# Fitting a nanobody to a Deinococcus restriction endonuclease

How do you grip a surface where greasy and charged side chains sit shoulder to shoulder? Our site on a Deinococcus restriction endonuclease mixes leucines and a cysteine with acids, bases and histidines. A binder has to cover the nonpolar parts without burying a charge that lacks a partner.

Here is the target: MQLNDQLVTEYKSESQRARIMTEYWVGSHIACPRCQGTLTPLSNNARGADFSCANCTQRFQLKSYRGKSKSKLIGAEYRTTLKTHLSEDAPDLLVLRFQRDLTVNEVIHYRKDDICEHHILPRKPLGPNARRAGWQGCMLDLSSIPGTMIFPLIH

And here is our starting nanobody: QVQLQESGGGLVQPGGSLRLSCAASGSSYSFFSMGWYRQTPGNQRELVATIINTGVTIYADSLKGRFTISRENAENTVYLQMNSLKPEDTAIYYCKYRALSSGGPVLDYWGQGTQVTVSS

Predicted complex (target, then binder):
């Protein structure tokens, strides 16, 4: 199963291209891992989610990366990530790994109930010479989540 | 087992102030965070403010610095100072305590709720 790069022929940014390709692929191939309903793309992810289930309303955030399997992922802004996680409508996490040839190797579902504040770690704020000086990202450290709480969605 | 004692709610006029407190007692679990959520009838609970065990504080955007969460270091007690209260702040306020058992799941404990009413 491969990502469709024809969707992104007019985009130059690798991160934007990856986001568009992976969001389309998930919406087309992945049923809601909680209830098997349809995942509906959200037009705005200001609240930290990319999909919601049309049946059970569970929200999902998609993270993707290329290459070898890893459990430490670059996240978004630290305080916003915490606030989204602490909200009553917090999203579950979907992690998609793909290759340079656009092959999708795995999609992993992490339930919000298995993620806690210590999995969301602050990174060093950007220095004064950066375009967004003082901005602080997070690292999602999923390495301590037990294997029994990791749910592969494809084989 | 964690038990939560909430206090400080009540009736106040617009522009007034209240201070909520939540004291946690019982269990030997280490906490991840303590915070306040509020709920109006027919609506989902919404986050108001949380302090995590590192001291980082998180607030809902709608509060715009009117509320301040703080923690008493020697006691498992958090406070919510609410200033410049508006009628839309009327709700039941719940204390939440999040903890991890050793090697086990994240556990959420909720207080019974305390009513805050802002009315002339």
């Amino acid at each position: 199963m491969q990502l469709n790069d024809q969707l992104v022929t007019e985009y130059k940014s690798e991160s934007q291209r990856a986001r568009i390709m992976t969001e389309y692929w998930v919406g087309s191939h992945i049923a809601c891992p909680r209830c098997q309903g349809t995942l509906t793309p959200l037009s705005n992810n200001a609240r930290g989610a990319d999909f919601s289930c049309a049946n059970c309303t569970q929200r999902f955030q998609l993270k993707s990366y290329r290459g070898k399997s890893k459990s430490k992922l670059i996240g978004a802004e630290y305080r916003t990530t915490l606030k989204t996680h602490l909200s009553e409508d917090a999203p579950d996490l979907l992690v998609l790994r793909f290759q340079r040839d656009l092959t999708v190797n795995e999609v992993i579902h992490y339930r919000k109930d298995d993620i806690c504040e210590h999995h969301i770690l602050p990174r060093k704020p950007l220095g004064p010479n950066a375009r967004r000086a003082g901005w602080q990202g997070c690292m999602l450290d999923l390495s301590s989540i037990p294997g029994t709480m990791i749910f592969p969605l494809i084989h | 087992q964690v038990q939560l004692q909430e206090s400080g709610g009540g009736l106040v006029q617009p522009g007034g102030s209240l201070r909520l407190s939540c004291a946690a007692s019982g269990s030997s679990y280490s906490f991840f965070s303590m915070g306040w959520y509020r709920q109006t009838p027919g609506n989902q609970r919404e986050l108001v403010a949380t302090i995590i065990n590192t001291g980082v504080t998180i607030y809902a955007d709608s509060l715009k610095g009117r509320f301040t969460i703080s923690r008493e270091n020697a006691e498992n007690t958090v406070y919510l100072q609410m200033n410049s209260l508006k009628p839309e702040d009327t709700a039941i306020y719940y204390c939440k305590y999040r903890a991890l058992s050793s090697g086990g799941p994240v556990l959420d404990y909720w207080g019974q709720g305390t009513q805050v009413t802002v009315s002339s």

We number sequentially along each chain, without an antibody numbering scheme. Every structure, and every gain, loss or neutral effect, is computed rather than measured.

At the outset, the binder's CDR2 lies against the target's helical Y78, R79, L82, K83 and L86. Its framework meets target E88, while CDR1 and CDR3 converge on target C116, E117 and H118. All swaps are in the binder, and each mutant is compared with the parent sequence, meaning the best design so far.

## I58E and V106H

Pairing I58E in CDR2 with V106H in CDR3 is predicted to be severely damaging. In the parent sequence, I58 rests against target R79, L82 and K83, and V106 against target C116. The mutant has no reliable pose. Glutamate might seem to suit those basic neighbors, but both swaps make a packing side chain polar, which may be the cost.

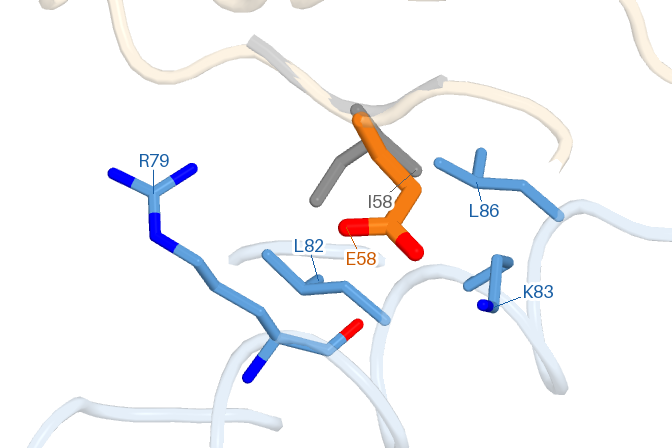
I58E beside target R79, L82, K83 and L86, with the old side chain gray, the new one orange and the target blue. Each close-up shows one of several predicted models, with close polar atoms joined by dashes; the discussion ignores those that don't recur across predictions.

## V56I and I58F

V56I with I58F, both in CDR2, is predicted to be highly deleterious. V56 normally touches target Y78, next to the patch that I58 covers. Both replacements are hydrophobic, yet no convincing complex emerges. Both are also larger, so crowding is a plausible cause.

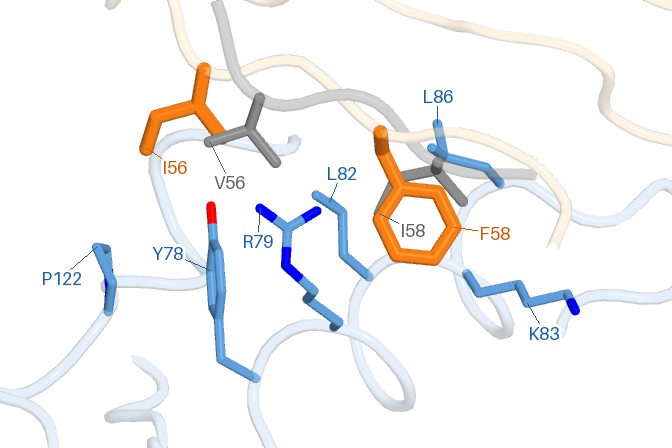
V56I and I58F near target Y78, R79, L82 and K83.

## I58M and L100V

Next come I58M and, in CDR3, L100V, a combination predicted to be damaging. The nanobody docks differently: M58 meets target Y11 and Q16, and position 100 goes from grazing target H118 to lying against Y24. Perhaps flexible methionine holds the original patch less well than branched isoleucine, though we cannot separate the swaps.

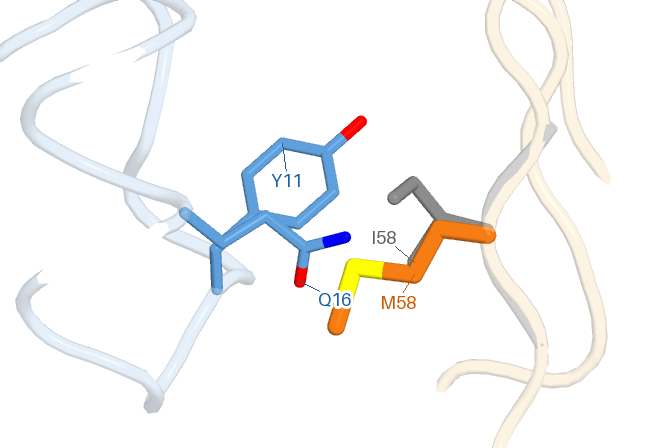
I58M with target Y11 and Q16.

## T50K and R98Y

T50K in CDR2 and R98Y in CDR3 are together predicted to be deleterious. R98 had a hydrogen bond to target H85 and a salt bridge to E117; tyrosine instead leans on E117 and hydrogen-bonds to H118. K50 keeps threonine's contact with target L86 and takes over the bridge to E117. But the pose shifts, and binder Y37 loses its hydrogen bond to the target's L86 backbone. Relocating the charge apparently fails to compensate.

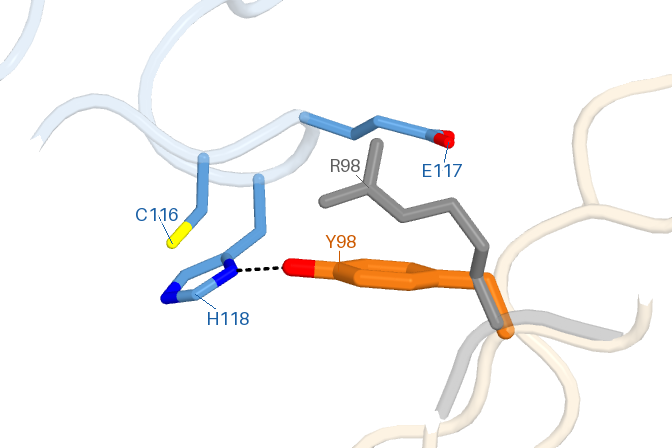
R98Y beside target C116, E117 and H118.

## S101G

The single CDR3 swap S101G is predicted to be beneficial. Neither serine nor glycine makes lasting contact with the target, but binder R98 now also rests against target L86. Glycine permits more backbone angles, so the loop may settle more comfortably. This mutant becomes the parent sequence.

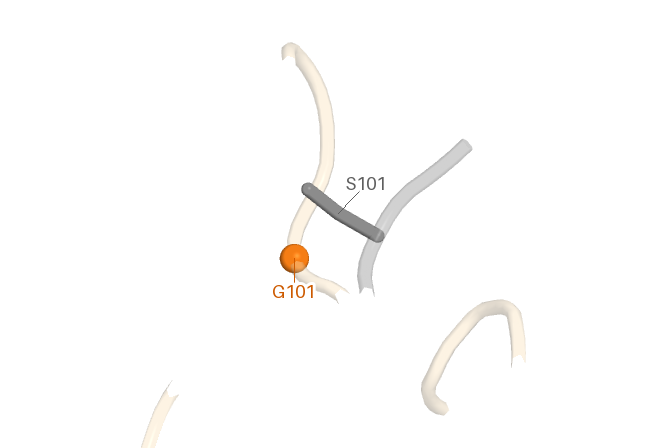
S101G, with no target residue near enough to draw.

## Y59P

Y59P, in CDR2, is predicted to be damaging. Tyrosine only brushes target K83, proline makes no steady contact, and binder R98 even gains a hydrogen bond to the target's I115 backbone. The contacts hardly explain the loss; proline may strain the strand that carries I58.

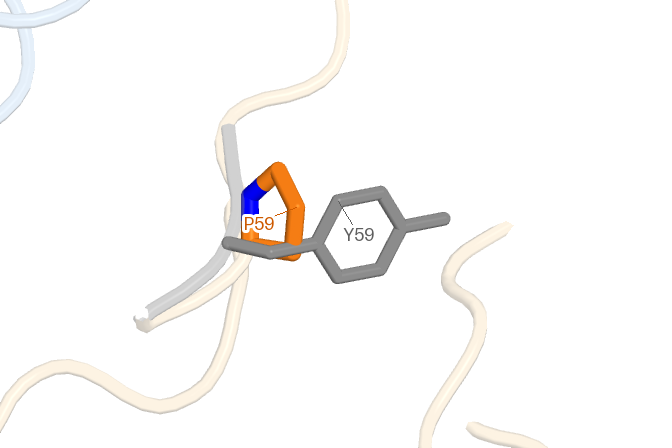
Y59P, with no target residue within drawing range.

## K96N

For K96N, at the base of CDR3, the predicted effect is strongly deleterious. The lysine merely grazes target L86 and E88, yet with asparagine no credible pose is found. Its charge may complement E88 from a distance, or its long chain may support the loop.

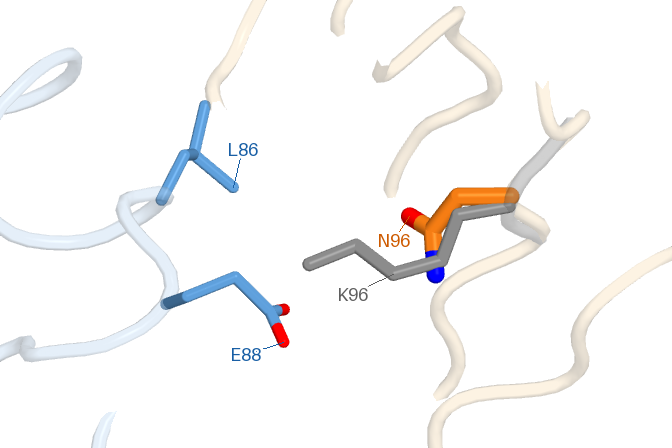
K96N near target L86 and E88.

## I52L and I58V

Two conservative CDR2 swaps, I52L and I58V, are jointly predicted to be advantageous. Leucine keeps position 52's contact with target E117 and adds L82, spanning the two helical stretches. The smaller V58 holds target R79 and L82 while letting go of K83. Better nonpolar fit around L82 is a reasonable inference, and we carry both forward.

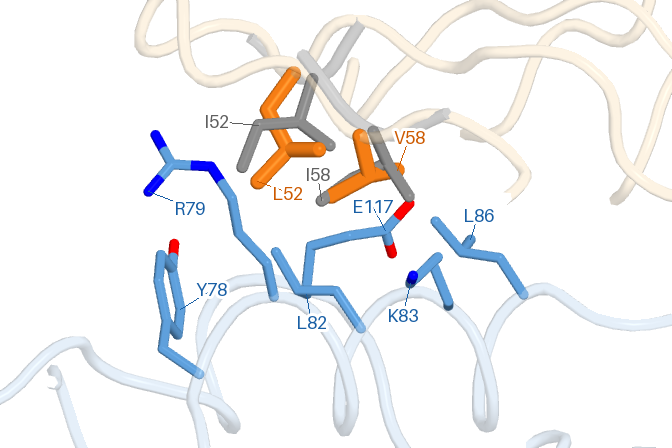
I52L and I58V with target R79, L82, K83 and E117.

## F32M and T57K

F32M in CDR1 with T57K in CDR2 is predicted to be neutral. Methionine retains phenylalanine's contact with target C116 but loses H118. Position 57 still hydrogen-bonds to target R79, since that bond uses the binder's backbone. The parent sequence stays.

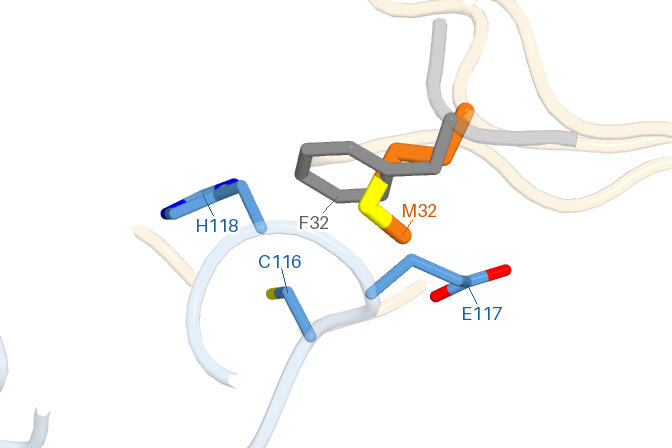
F32M beside target C116, E117 and H118.

## T57A and V58P

Combining T57A and V58P is predicted to be very damaging. The binder adopts another pose, where A57 has lost the bond to target R79 and P58 has left R79 and L82 for Y11. Proline lacks a backbone NH and may distort this strand, although alanine could share the blame.

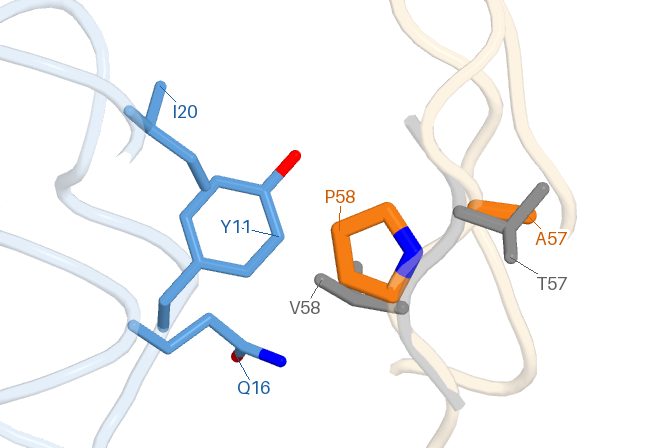
T57A and V58P with target Y11, Q16 and I20.

## S28T, F32N, L52V and P105I

Across the three CDRs, S28T, F32N, L52V and P105I are predicted to be tolerated, with no net gain. Position 28 stays off the target. N32 keeps target C116 but loses H118, V52 keeps E117 but loses L82, and position 105 trades light contact with D113 and D114 for M149. Binder L100 now covers target C116 and H118, possibly offsetting the losses. We keep none of them.

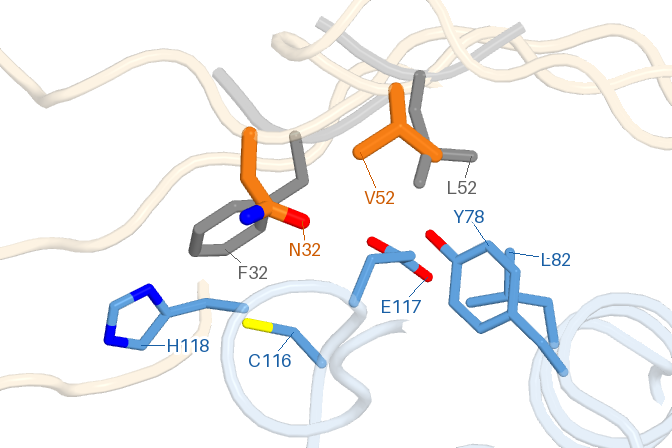
F32N and L52V near target L82, C116, E117 and H118.

## L52V and R98M

L52V together with R98M is predicted to be severely deleterious. No dependable pose remains. Methionine can mimic arginine's greasy stem, but cannot replace its hydrogen bond to target H85 or its bridge to E117. Since L52V was tolerated in other company, R98M is the likelier culprit.

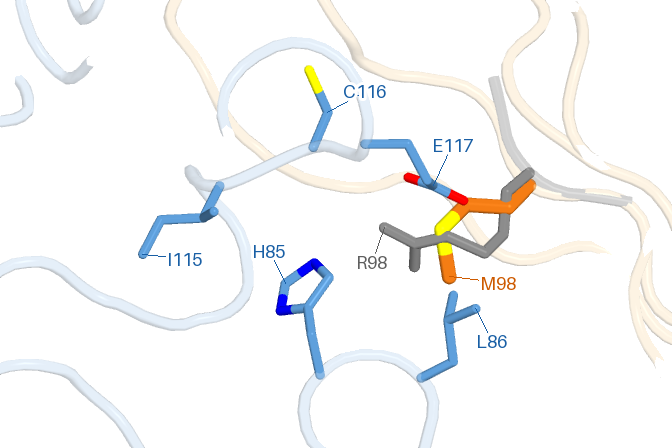
R98M near target H85, L86 and E117.

## R98S and P105D

Two CDR3 swaps, R98S and P105D, are predicted to be highly damaging. Serine is too short to reach arginine's partners, target H85, L86 and E117, and D105 loses proline's faint contact with target D113 and D114. A backbone hydrogen bond between binder V106 and target D113 also goes. All three mutants lacking R98 fare worse, which implicates the arginine, though each has a second swap.

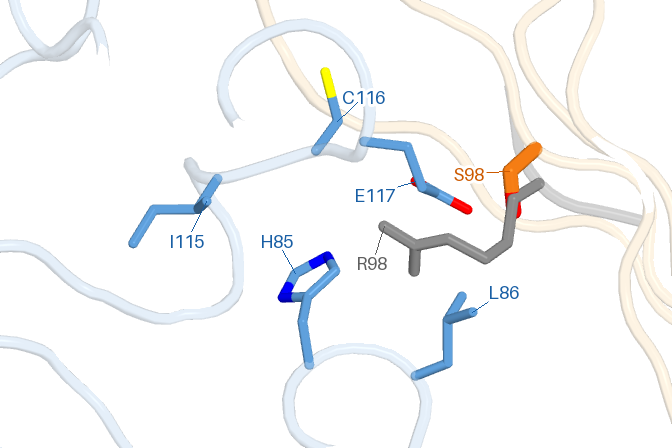
R98S with target H85, L86 and E117.

## F32I, N53D, T57E and P105E

The set F32I, N53D, T57E and P105E is predicted to be beneficial. I32 keeps target C116 and H118 and adds E117. In CDR2, where asparagine made no steady contact, D53 touches and hydrogen-bonds to target H118; a carboxylate is a good acceptor for histidine. E57 gives up the backbone bond and only skims target R79, while E105 moves from skimming D113 and D114 to M149.

Binder L47 and V58 also close onto target L86, although R98 loses some packing. The firmer hold around H118 may explain the gain, but no swap is isolated. All four enter the parent sequence.

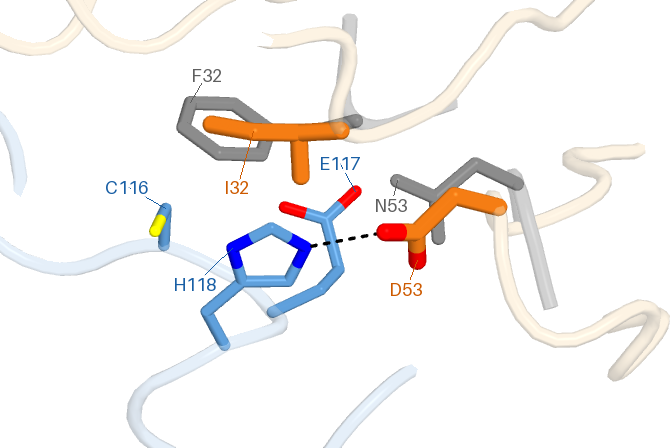
F32I and N53D beside target C116, E117 and H118.

## S33A and G103K

With S33A in CDR1 and G103K in CDR3, the effect is predicted to be strongly damaging. The mutant finds no trustworthy pose. Alanine removes the hydroxyl that bonds to target E117, while lysine adds bulk where glycine just brushes target P146 and M149. Either could matter.

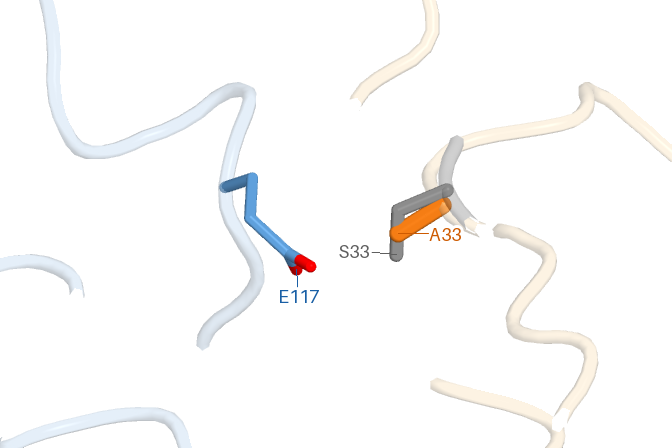
S33A beside target E117.

## K96N

On the updated parent sequence, K96N is predicted to be severely deleterious again, leaving no reliable pose. Here the lysine grazes only target L86. Two results on different backgrounds suggest a role that direct contacts do not reveal.

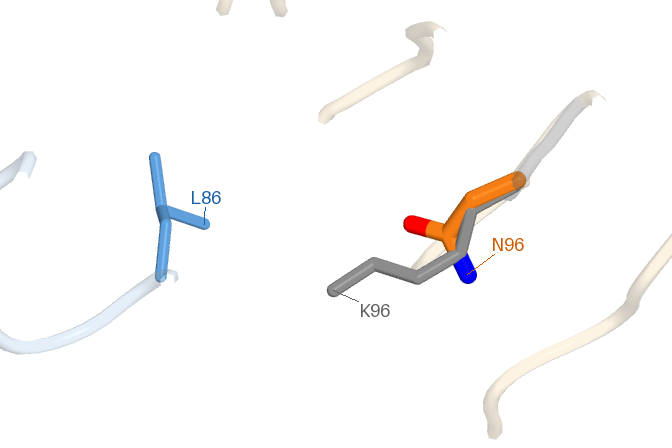
K96N near target L86.

## G103K and E105D

G103K alongside E105D is predicted to be neutral, so the parent sequence stands. K103 brushes target P146, no longer M149, and D105 skims target M149 as glutamate did. This edge appears permissive, which points to S33A as the likelier problem in the earlier pair.

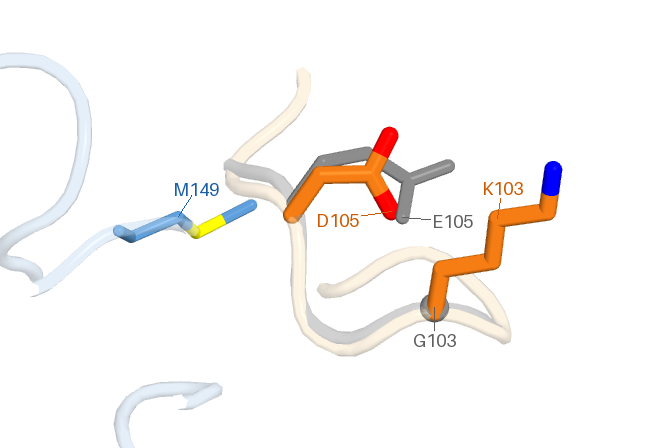
G103K and E105D near target M149.

## What this target asks of a binder

The best design carries F32I, I52L, N53D, T57E, I58V, S101G and P105E. It is predicted to be far better than the start, with a confidently modelled interface.

Its sequence is: QVQLQESGGGLVQPGGSLRLSCAASGSSYSFISMGWYRQTPGNQRELVATILDTGVEVYADSLKGRFTISRENAENTVYLQMNSLKPEDTAIYYCKYRALGSGGEVLDYWGQGTQVTVSS

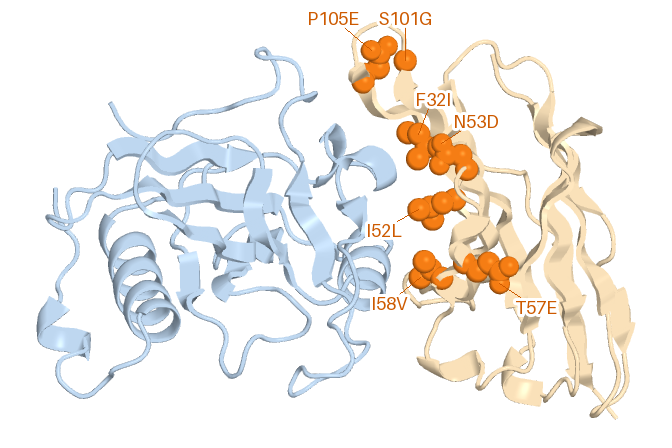
The final complex, with the target pale blue, the binder pale orange and side chains that differ from the start as orange spheres.

The predictions favor polar partners for the target's E117 region: a hydroxyl at binder position 33, and an arginine at 98 that also reaches target H85. An aspartate at 53 suits target H118, with isoleucine at 32 alongside, though 32 accepts several side chains.

Over target Y78, L82 and L86, they favor modestly sized aliphatic residues, here binder L47, L52, V56 and V58. Binder V106 covers target C116. The framework contributes too, with Y37 bonding to the target's L86 backbone, and R45 and D61 pairing with target E88 and K83.

They also favor keeping binder K96 and using glycine at 101, despite little direct contact, while 103 and 105 appear to allow variety. What they disfavor is proline at 59, asparagine at 96 and, judging from paired swaps, losing S33 or R98 or putting a long, bulky, charged or proline residue at 58.